The starting design was an antibody Fv modelled against a PF10387 family protein from Bacillota, with loops from both chains resting across the target's strands and an adjoining turn.

Target: MLQPKIIDVHPLPDYKLLLLFETGEKKIFDVSPYLRGAWYEKLKVASVFQTVHVSGSTVAWADGQDIAPHELYDNSTPV

Starting design: VH: QITLKESGPTLVKPTQTLTLTCTVSGFSLSSYGVHWIRQPPGKALEWLGVIWSKGNKGYNAAFMSRLTITKDNSKNQVVLTMNNMDPVDTATYYCARSIRLSTYIGYWGQGTLVTVSS VL: DIQMTQSPSSLSASVGDRVTITCKASQDIYFLLAWYQQKPGKAPKLLIYDASKLHTGVPDRFSGSGYGTDFTFTISSLQPEDIATYFCQQSFINYYTFGQGTKLEIK

This is the structural model for those sequences.
Amino acid sequence: MLQPKIIDVHPLPDYKLLLLFETGEKKIFDVSPYLRGAWYEKLKVASVFQTVHVSGSTVAWADGQDIAPHELYDNSTPV
Amino acid sequence: QITLKESGPTLVKPTQTLTLTCTVSGFSLSSYGVHWIRQPPGKALEWLGVIWSKGNKGYNAAFMSRLTITKDNSKNQVVLTMNNMDPVDTATYYCARSIRLSTYIGYWGQGTLVTVSS
Amino acid sequence: DIQMTQSPSSLSASVGDRVTITCKASQDIYFLLAWYQQKPGKAPKLLIYDASKLHTGVPDRFSGSGYGTDFTFTISSLQPEDIATYFCQQSFINYYTFGQGTKLEIK
């Protein structure tokens, strides 16, 4: 099943992301469960976390970390 | 050039149904949602609802029972229908679109004043 | 519903003055707030989005700040063409709500 395309992302406090999808849905995604291992733990630094941006059908951080598109949609909560 | 233009009746009697058409140009309704917003004379703007690019809709709960928004992508038209009009519904009605890659409204029609009066 | 409360409701100032308008949200909207300018008989014009970012073509004498529930809009040096009504708007939930407006006049 294809997920709606993400069109915008905003970092929020406490390792959360505000996501906007092409459907008009706004959802909050909690990154905290994904902050495991040296690569993803770099995102705990606030200046790195703030680099999040839309990348293709998902989000990515400046250093190259990303989240699977279906996890963004399926594991986020409507606002 | 991105434009939106509202058209329809300027005078409606109480209890009648209002139908307004928003005709858009310079962008595709398959790519952007269109909002309806009204402003009673001298009062705050009121968001009425939206129809998104995929056809899903959102409505202001206060108007939900009498409000319908539809569109025809091939005609570049978005239609607002509001049943059971009342004098308190007298307002300027706008259709509007967000700025690129955002939810913030940056493109507004000129507006059309609808007066509800016997 | 998220209520947006603006103050003051009207304001009179001289050319060159610093003008400040405030907007308070009834719940946390983070930074998801816009400011609009509206002149009589015209549609609103977007000035500021994401609480503090200037929309394209907006002069830098306009600024915004705030996070959470308390937001401020400032004109650093009032110009004659800035006579208008100014509105805030929350964009956190799709059920958009607007402040009641601040009418700005030149003395």

Numbering runs sequentially along each chain. Antibody residues are marked heavy or light, and all others belong to the target.

In CDR-H2, heavy W52, S53 and K54 met the target stretch from E22 to G24, while heavy T103 of CDR-H3 lay against target L20 and K26. Light Y30, F31 and L32 covered target H10, L12, P13 and L18, and light S91 through N94 reached target G24, K26, I28 and V79. All structures and binding effects here came from computation, not experiment.

The first candidate, light Y30R, replaced a tyrosine lying against target L12 and P13. With this mutation, the complex was predicted to form far less readily. No reliable pose emerged, perhaps because a flexible, charged arginine suits that nonpolar patch less than a flat ring does.

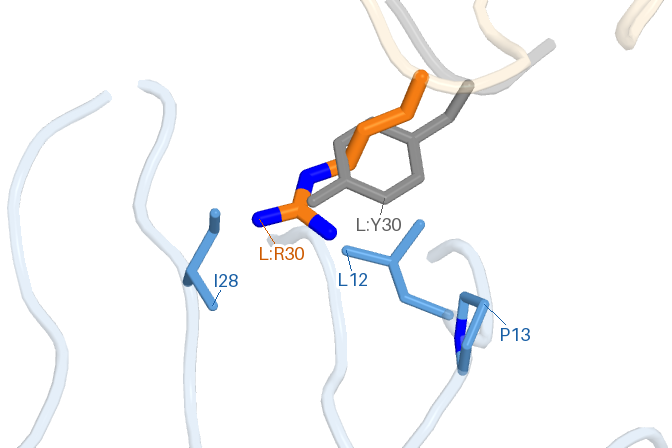
Light Y30R beside target L12, P13 and I28, with the old side chain gray, the new one orange and target residues blue. Throughout, dashed lines are the polar contacts of just the one model drawn; the discussion ignores those that don't recur across predictions.

Heavy N56G/light F92R changed an asparagine that grazed target T23 and a phenylalanine resting on target I28 and V79. The pair sharply lowered predicted affinity and left the pose uncertain. Putting a charge against hydrophobic residues was a plausible cause, although glycine could also have loosened the heavy loop.

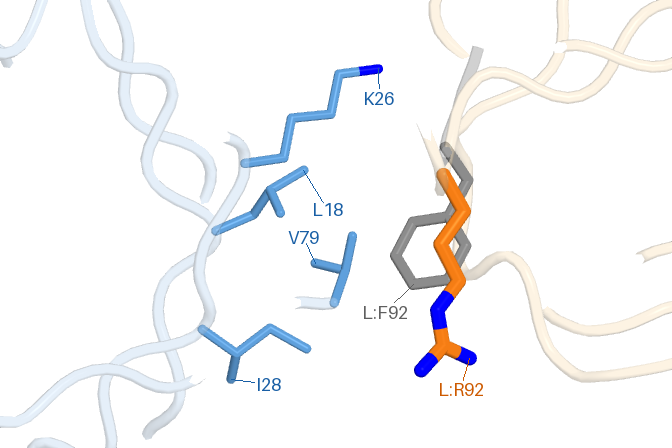
Light F92R with target L18, K26, I28 and V79.

Light S91D altered a serine whose backbone hydrogen-bonded to target K26. This candidate was predicted to outbind the starting design by a wide margin and became the working design. Aspartate kept the backbone bond and added a salt bridge to the same lysine, the likely source of the gain. Heavy N56 also settled against target T23.

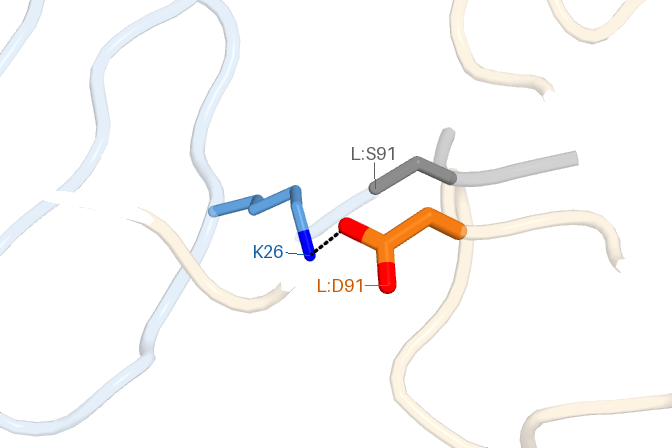
Light S91D with target K26.

Heavy S102Y enlarged a residue that only brushed target I7 and L20. Its computed effect was strongly unfavorable. The tyrosine contacted target I7, L20, E22 and G24 and hydrogen-bonded to the E22 backbone, but heavy T103 lost its packing and hydrogen bond with target K26. The new contacts apparently displaced more valuable ones.

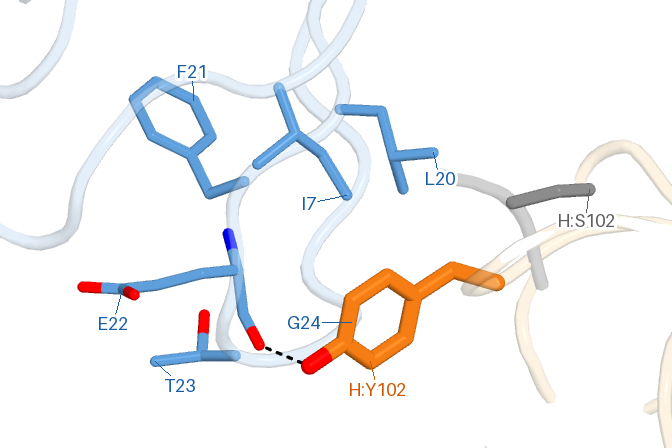
Heavy S102Y with target I7 and L20 through G24.

Heavy L101N/light Y95Q replaced a leucine skimming target I7, D8 and L20 and a tyrosine with no lasting target contact. The complex was expected to form more readily, and both mutations entered the working design. Heavy N101 nestled against target I7, while light Q95 remained unengaged. That suggested a better fit in CDR-H3, though this candidate could not separate the two changes.

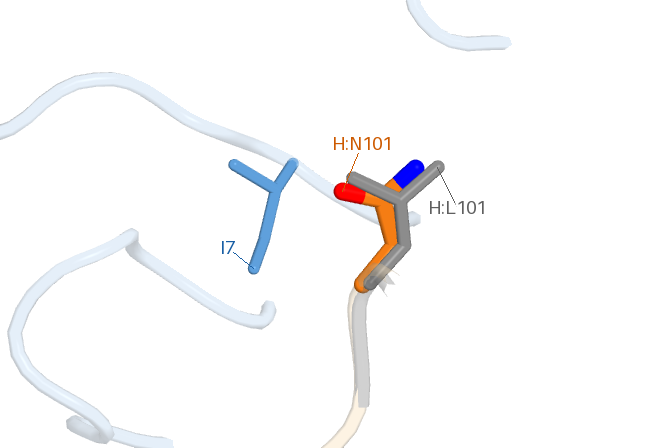
Heavy L101N with target I7.

Heavy T103V exchanged a hydroxyl for a methyl on a residue that touched target L20 and K26 and hydrogen-bonded to the latter. It greatly lowered modelled affinity. Valine still touched the lysine, but the hydrogen bond, the target L20 contact and the light D91 salt bridge disappeared. The hydroxyl probably helped position target K26 for that bridge.

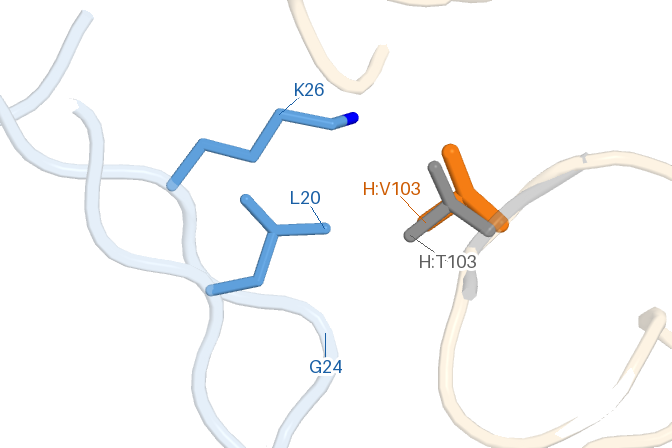
Heavy T103V with target L20, G24 and K26.

Heavy K54E/heavy T103I/light F92L changed the same threonine, a lysine salt-bridged to target E22 and a phenylalanine against target V79. The candidate was predicted to fall far short of the working design and gave no dependable pose. Repulsion from target E22 and loss of the hydroxyl could both have contributed.

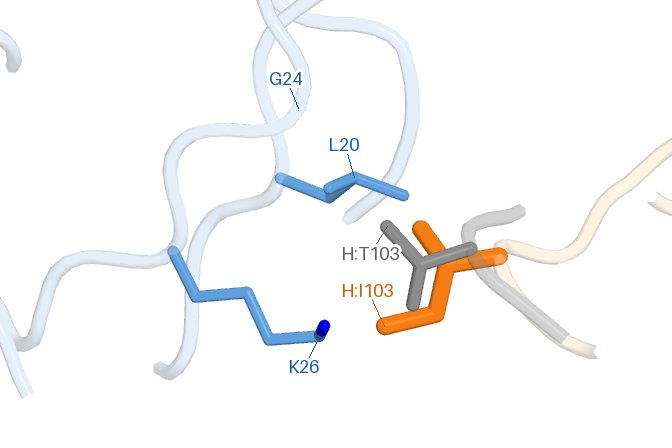
Heavy T103I, overlaid on the earlier design's pose, with target L20, G24 and K26.

Heavy W52S/heavy N101M/light F92V altered contacts with target T23 and G24, target I7 and target V79, respectively. The tryptophan also hydrogen-bonded to the target T23 backbone. The predicted effect was very unfavorable, and the pose was unresolved. Shrinking two aromatic residues may have removed too much contact surface.

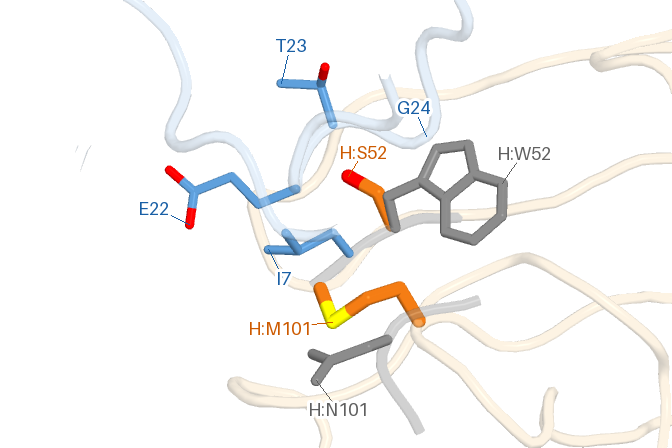
Heavy N101M and heavy W52S, overlaid on the earlier pose, with target I7, E22, T23 and G24.

Heavy K54L/light F31N/light Y96F replaced the lysine paired with target E22, a ring against target H10 and a tyrosine grazing target K26. The complex was predicted to form more readily, so all three were carried forward. Heavy L54 still lay against target E22, without a salt bridge, while light N31 and light F96 only brushed target H10 and K26, respectively.

Nearby, light D50 gained a hydrogen bond to target H10, light L32 traded contact with target K26 for H10, and light Y30 gained contact with target P13. Heavy W52 lost its hydrogen bond. A better fit around the histidine may have outweighed the losses, but no single mutation could be credited.

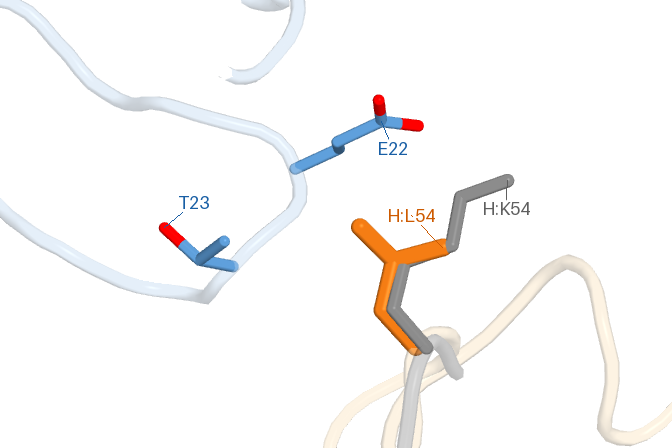
Heavy K54L with target E22 and T23.

Heavy L54E/heavy S102T/light D50E changed the leucine against target E22, the serine near target I7 and L20, and the aspartate bonded to target H10. Predicted affinity dropped steeply, with no trustworthy pose. The heavy-chain glutamate may have repelled target E22, while the longer light-chain acid may have misaligned the histidine bond.

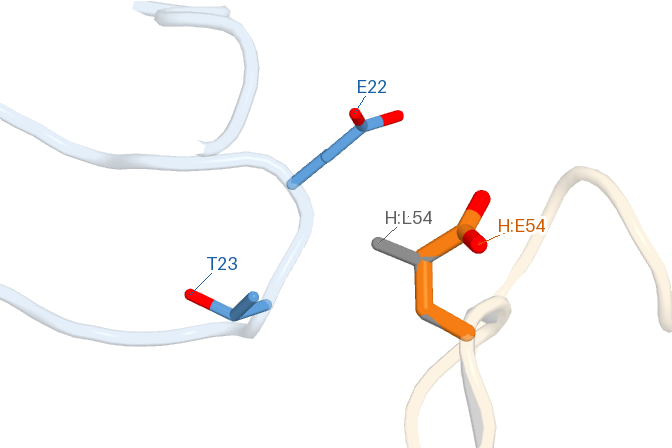
Heavy L54E, overlaid on the earlier pose, with target E22 and T23.

Heavy N101L restored the original leucine where asparagine contacted target I7. This candidate was computed to underperform the working design badly. Leucine again merely skimmed target I7, D8 and L20, and light D50 lost its bond to target H10. The reversion isolated the asparagine's value in this background, which possibly lay in seating the loop and its neighbours.

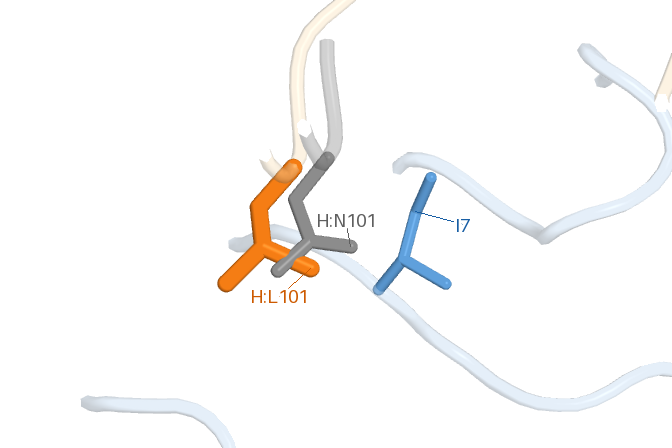
Heavy N101L with target I7.

Light Y30R/L32F/N94T changed the tyrosine on target L12 and P13, the leucine on target H10 and L18, and the asparagine hydrogen-bonded to target K26 and the G24 backbone. The modelled effect was strongly unfavorable, and no clear pose formed. Light Y30R had already done poorly alone, so the cost of the other two remained unknown.

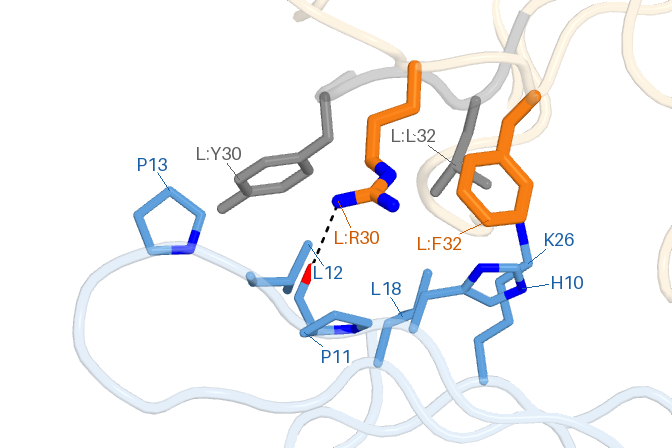
Light L32F and light Y30R with target H10, L12, P13, L18 and K26.

Heavy S102P/light Y30K/light F96P replaced that tyrosine again, along with the serine brushing target I7 and L20 and the phenylalanine brushing target K26. The complex was expected to form far less readily, and its geometry was uncertain. Lysine probably suited the nonpolar patch poorly, and prolines, which restrict the backbone, may have distorted both CDR3 loops.

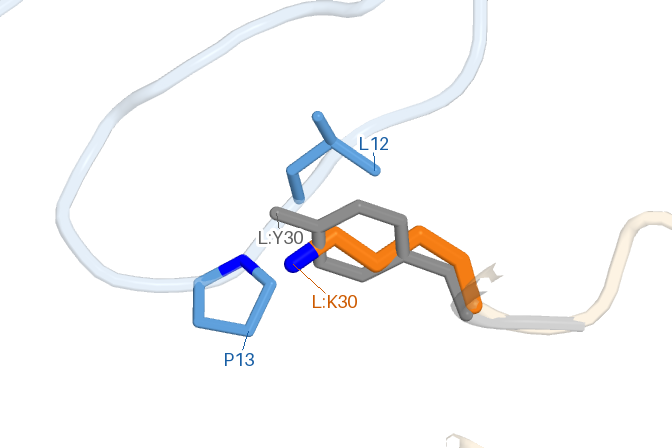
Light Y30K, overlaid on the earlier pose, with target L12 and P13.

Light Y30H/L32N/N94D revisited the residues covering target H10, L12, P13 and L18 and bonding to target G24 and K26. It lowered predicted affinity greatly and yielded no reliable pose. Any attraction between the new aspartate and target K26 was perhaps outweighed by lost nonpolar packing.

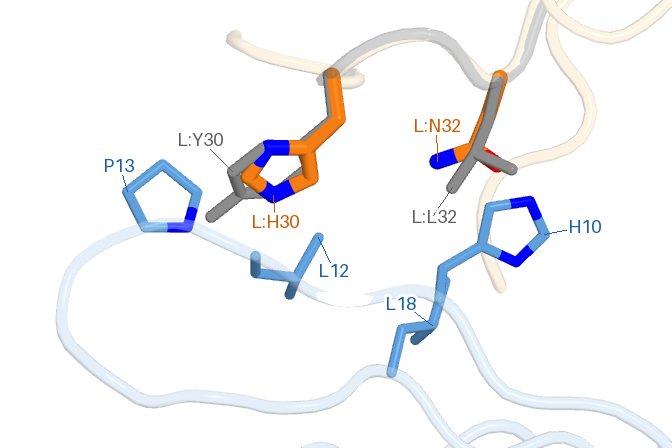
Light L32N and light Y30H, overlaid on the earlier pose, with target H10, L12, P13 and L18.

Light N31I/L32D/D50Y changed residues that respectively grazed, pressed against and hydrogen-bonded to target H10, with the leucine also touching target L18. The candidate was predicted to trail the working design by far and could not be placed with confidence. A charge beside target L18 and a bulky ring in place of the histidine's partner were both plausible liabilities.

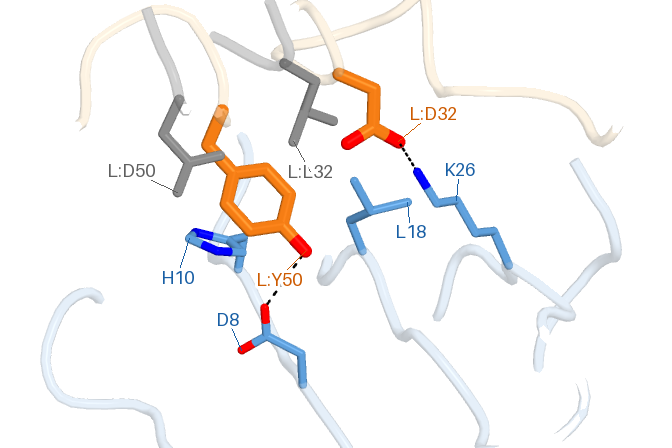
Light L32D and light D50Y with target D8, H10, L18 and K26.

Heavy N56D/heavy T103I/light N94G replaced an asparagine bonded to the target T23 backbone and residues on each chain bonded to target K26. The computed effect was unfavorable. Heavy D56 kept only its packing, heavy I103 touched target L20 and made a backbone hydrogen bond to target D8, and light G94 scarcely reached the lysine.

Heavy W52 gained contact with target I7 and L20, and heavy S53 a hydrogen bond to target E22. However, the light D91 salt bridge vanished, as did the packing of heavy N101 on target I7 and light L32 on target L18. The antibody seemed to have shifted as its hold on target K26 loosened.

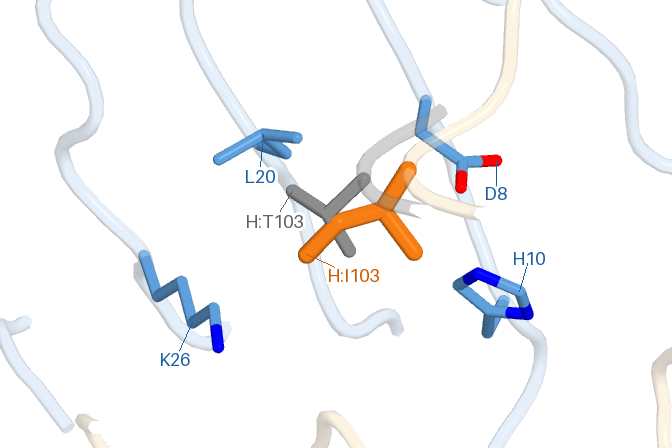
Heavy T103I, with the old binder overlaid on the new pose, beside target D8, H10, L20 and K26.

Heavy W52S/heavy S53D/light D50Y changed the tryptophan over target T23 and G24, the serine bonded to the target E22 backbone and the aspartate bonded to target H10. The complex was predicted to form much less readily. With no dependable pose to inspect, lost aromatic packing, repulsion from target E22 and loss of the histidine bond all remained possible causes.

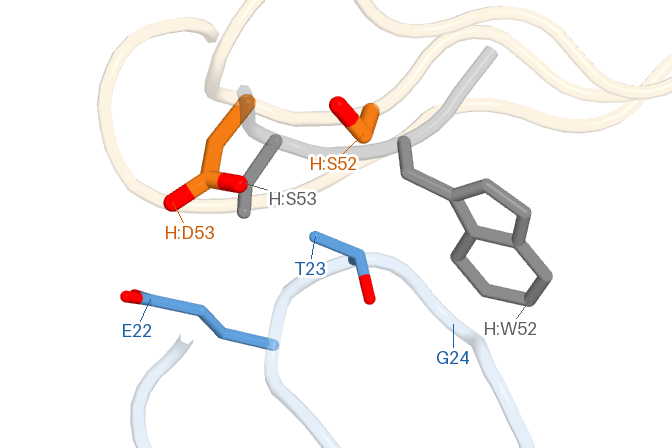
Heavy W52S and heavy S53D, overlaid on the earlier pose, with target E22, T23 and G24.

The best design overall carried heavy K54L/L101N and light F31N/S91D/Y95Q/Y96F. It was predicted to bind far better than the start, with a confidently modelled interface.

Final design: VH: QITLKESGPTLVKPTQTLTLTCTVSGFSLSSYGVHWIRQPPGKALEWLGVIWSLGNKGYNAAFMSRLTITKDNSKNQVVLTMNNMDPVDTATYYCARSIRNSTYIGYWGQGTLVTVSS VL: DIQMTQSPSSLSASVGDRVTITCKASQDIYNLLAWYQQKPGKAPKLLIYDASKLHTGVPDRFSGSGYGTDFTFTISSLQPEDIATYFCQQDFINQFTFGQGTKLEIK

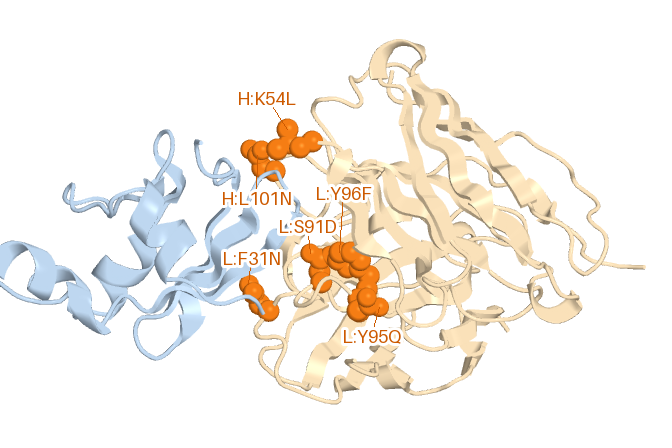
The final complex, with the target pale blue, the antibody pale orange and side chains that differ from the start as orange spheres.

Above all, the predictions favored polar partners around target K26: an acid at light 91, a threonine hydroxyl at heavy 103 and, less certainly, an asparagine at light 94. Single mutations also supported tyrosine at light 30 over target L12 and P13, asparagine at heavy 101 beside target I7, and a small serine at heavy 102.

Combined mutations gave weaker support for tryptophan at heavy 52 over target T23 and G24, leucine at light 32 and phenylalanine at light 92 around target L18, and aspartate at light 50 for target H10. Heavy 54 did not need a salt bridge. The predictions favored keeping charges off the nonpolar patches, acids away from target E22, and bulk out of places where new contacts would disturb the network around target K26.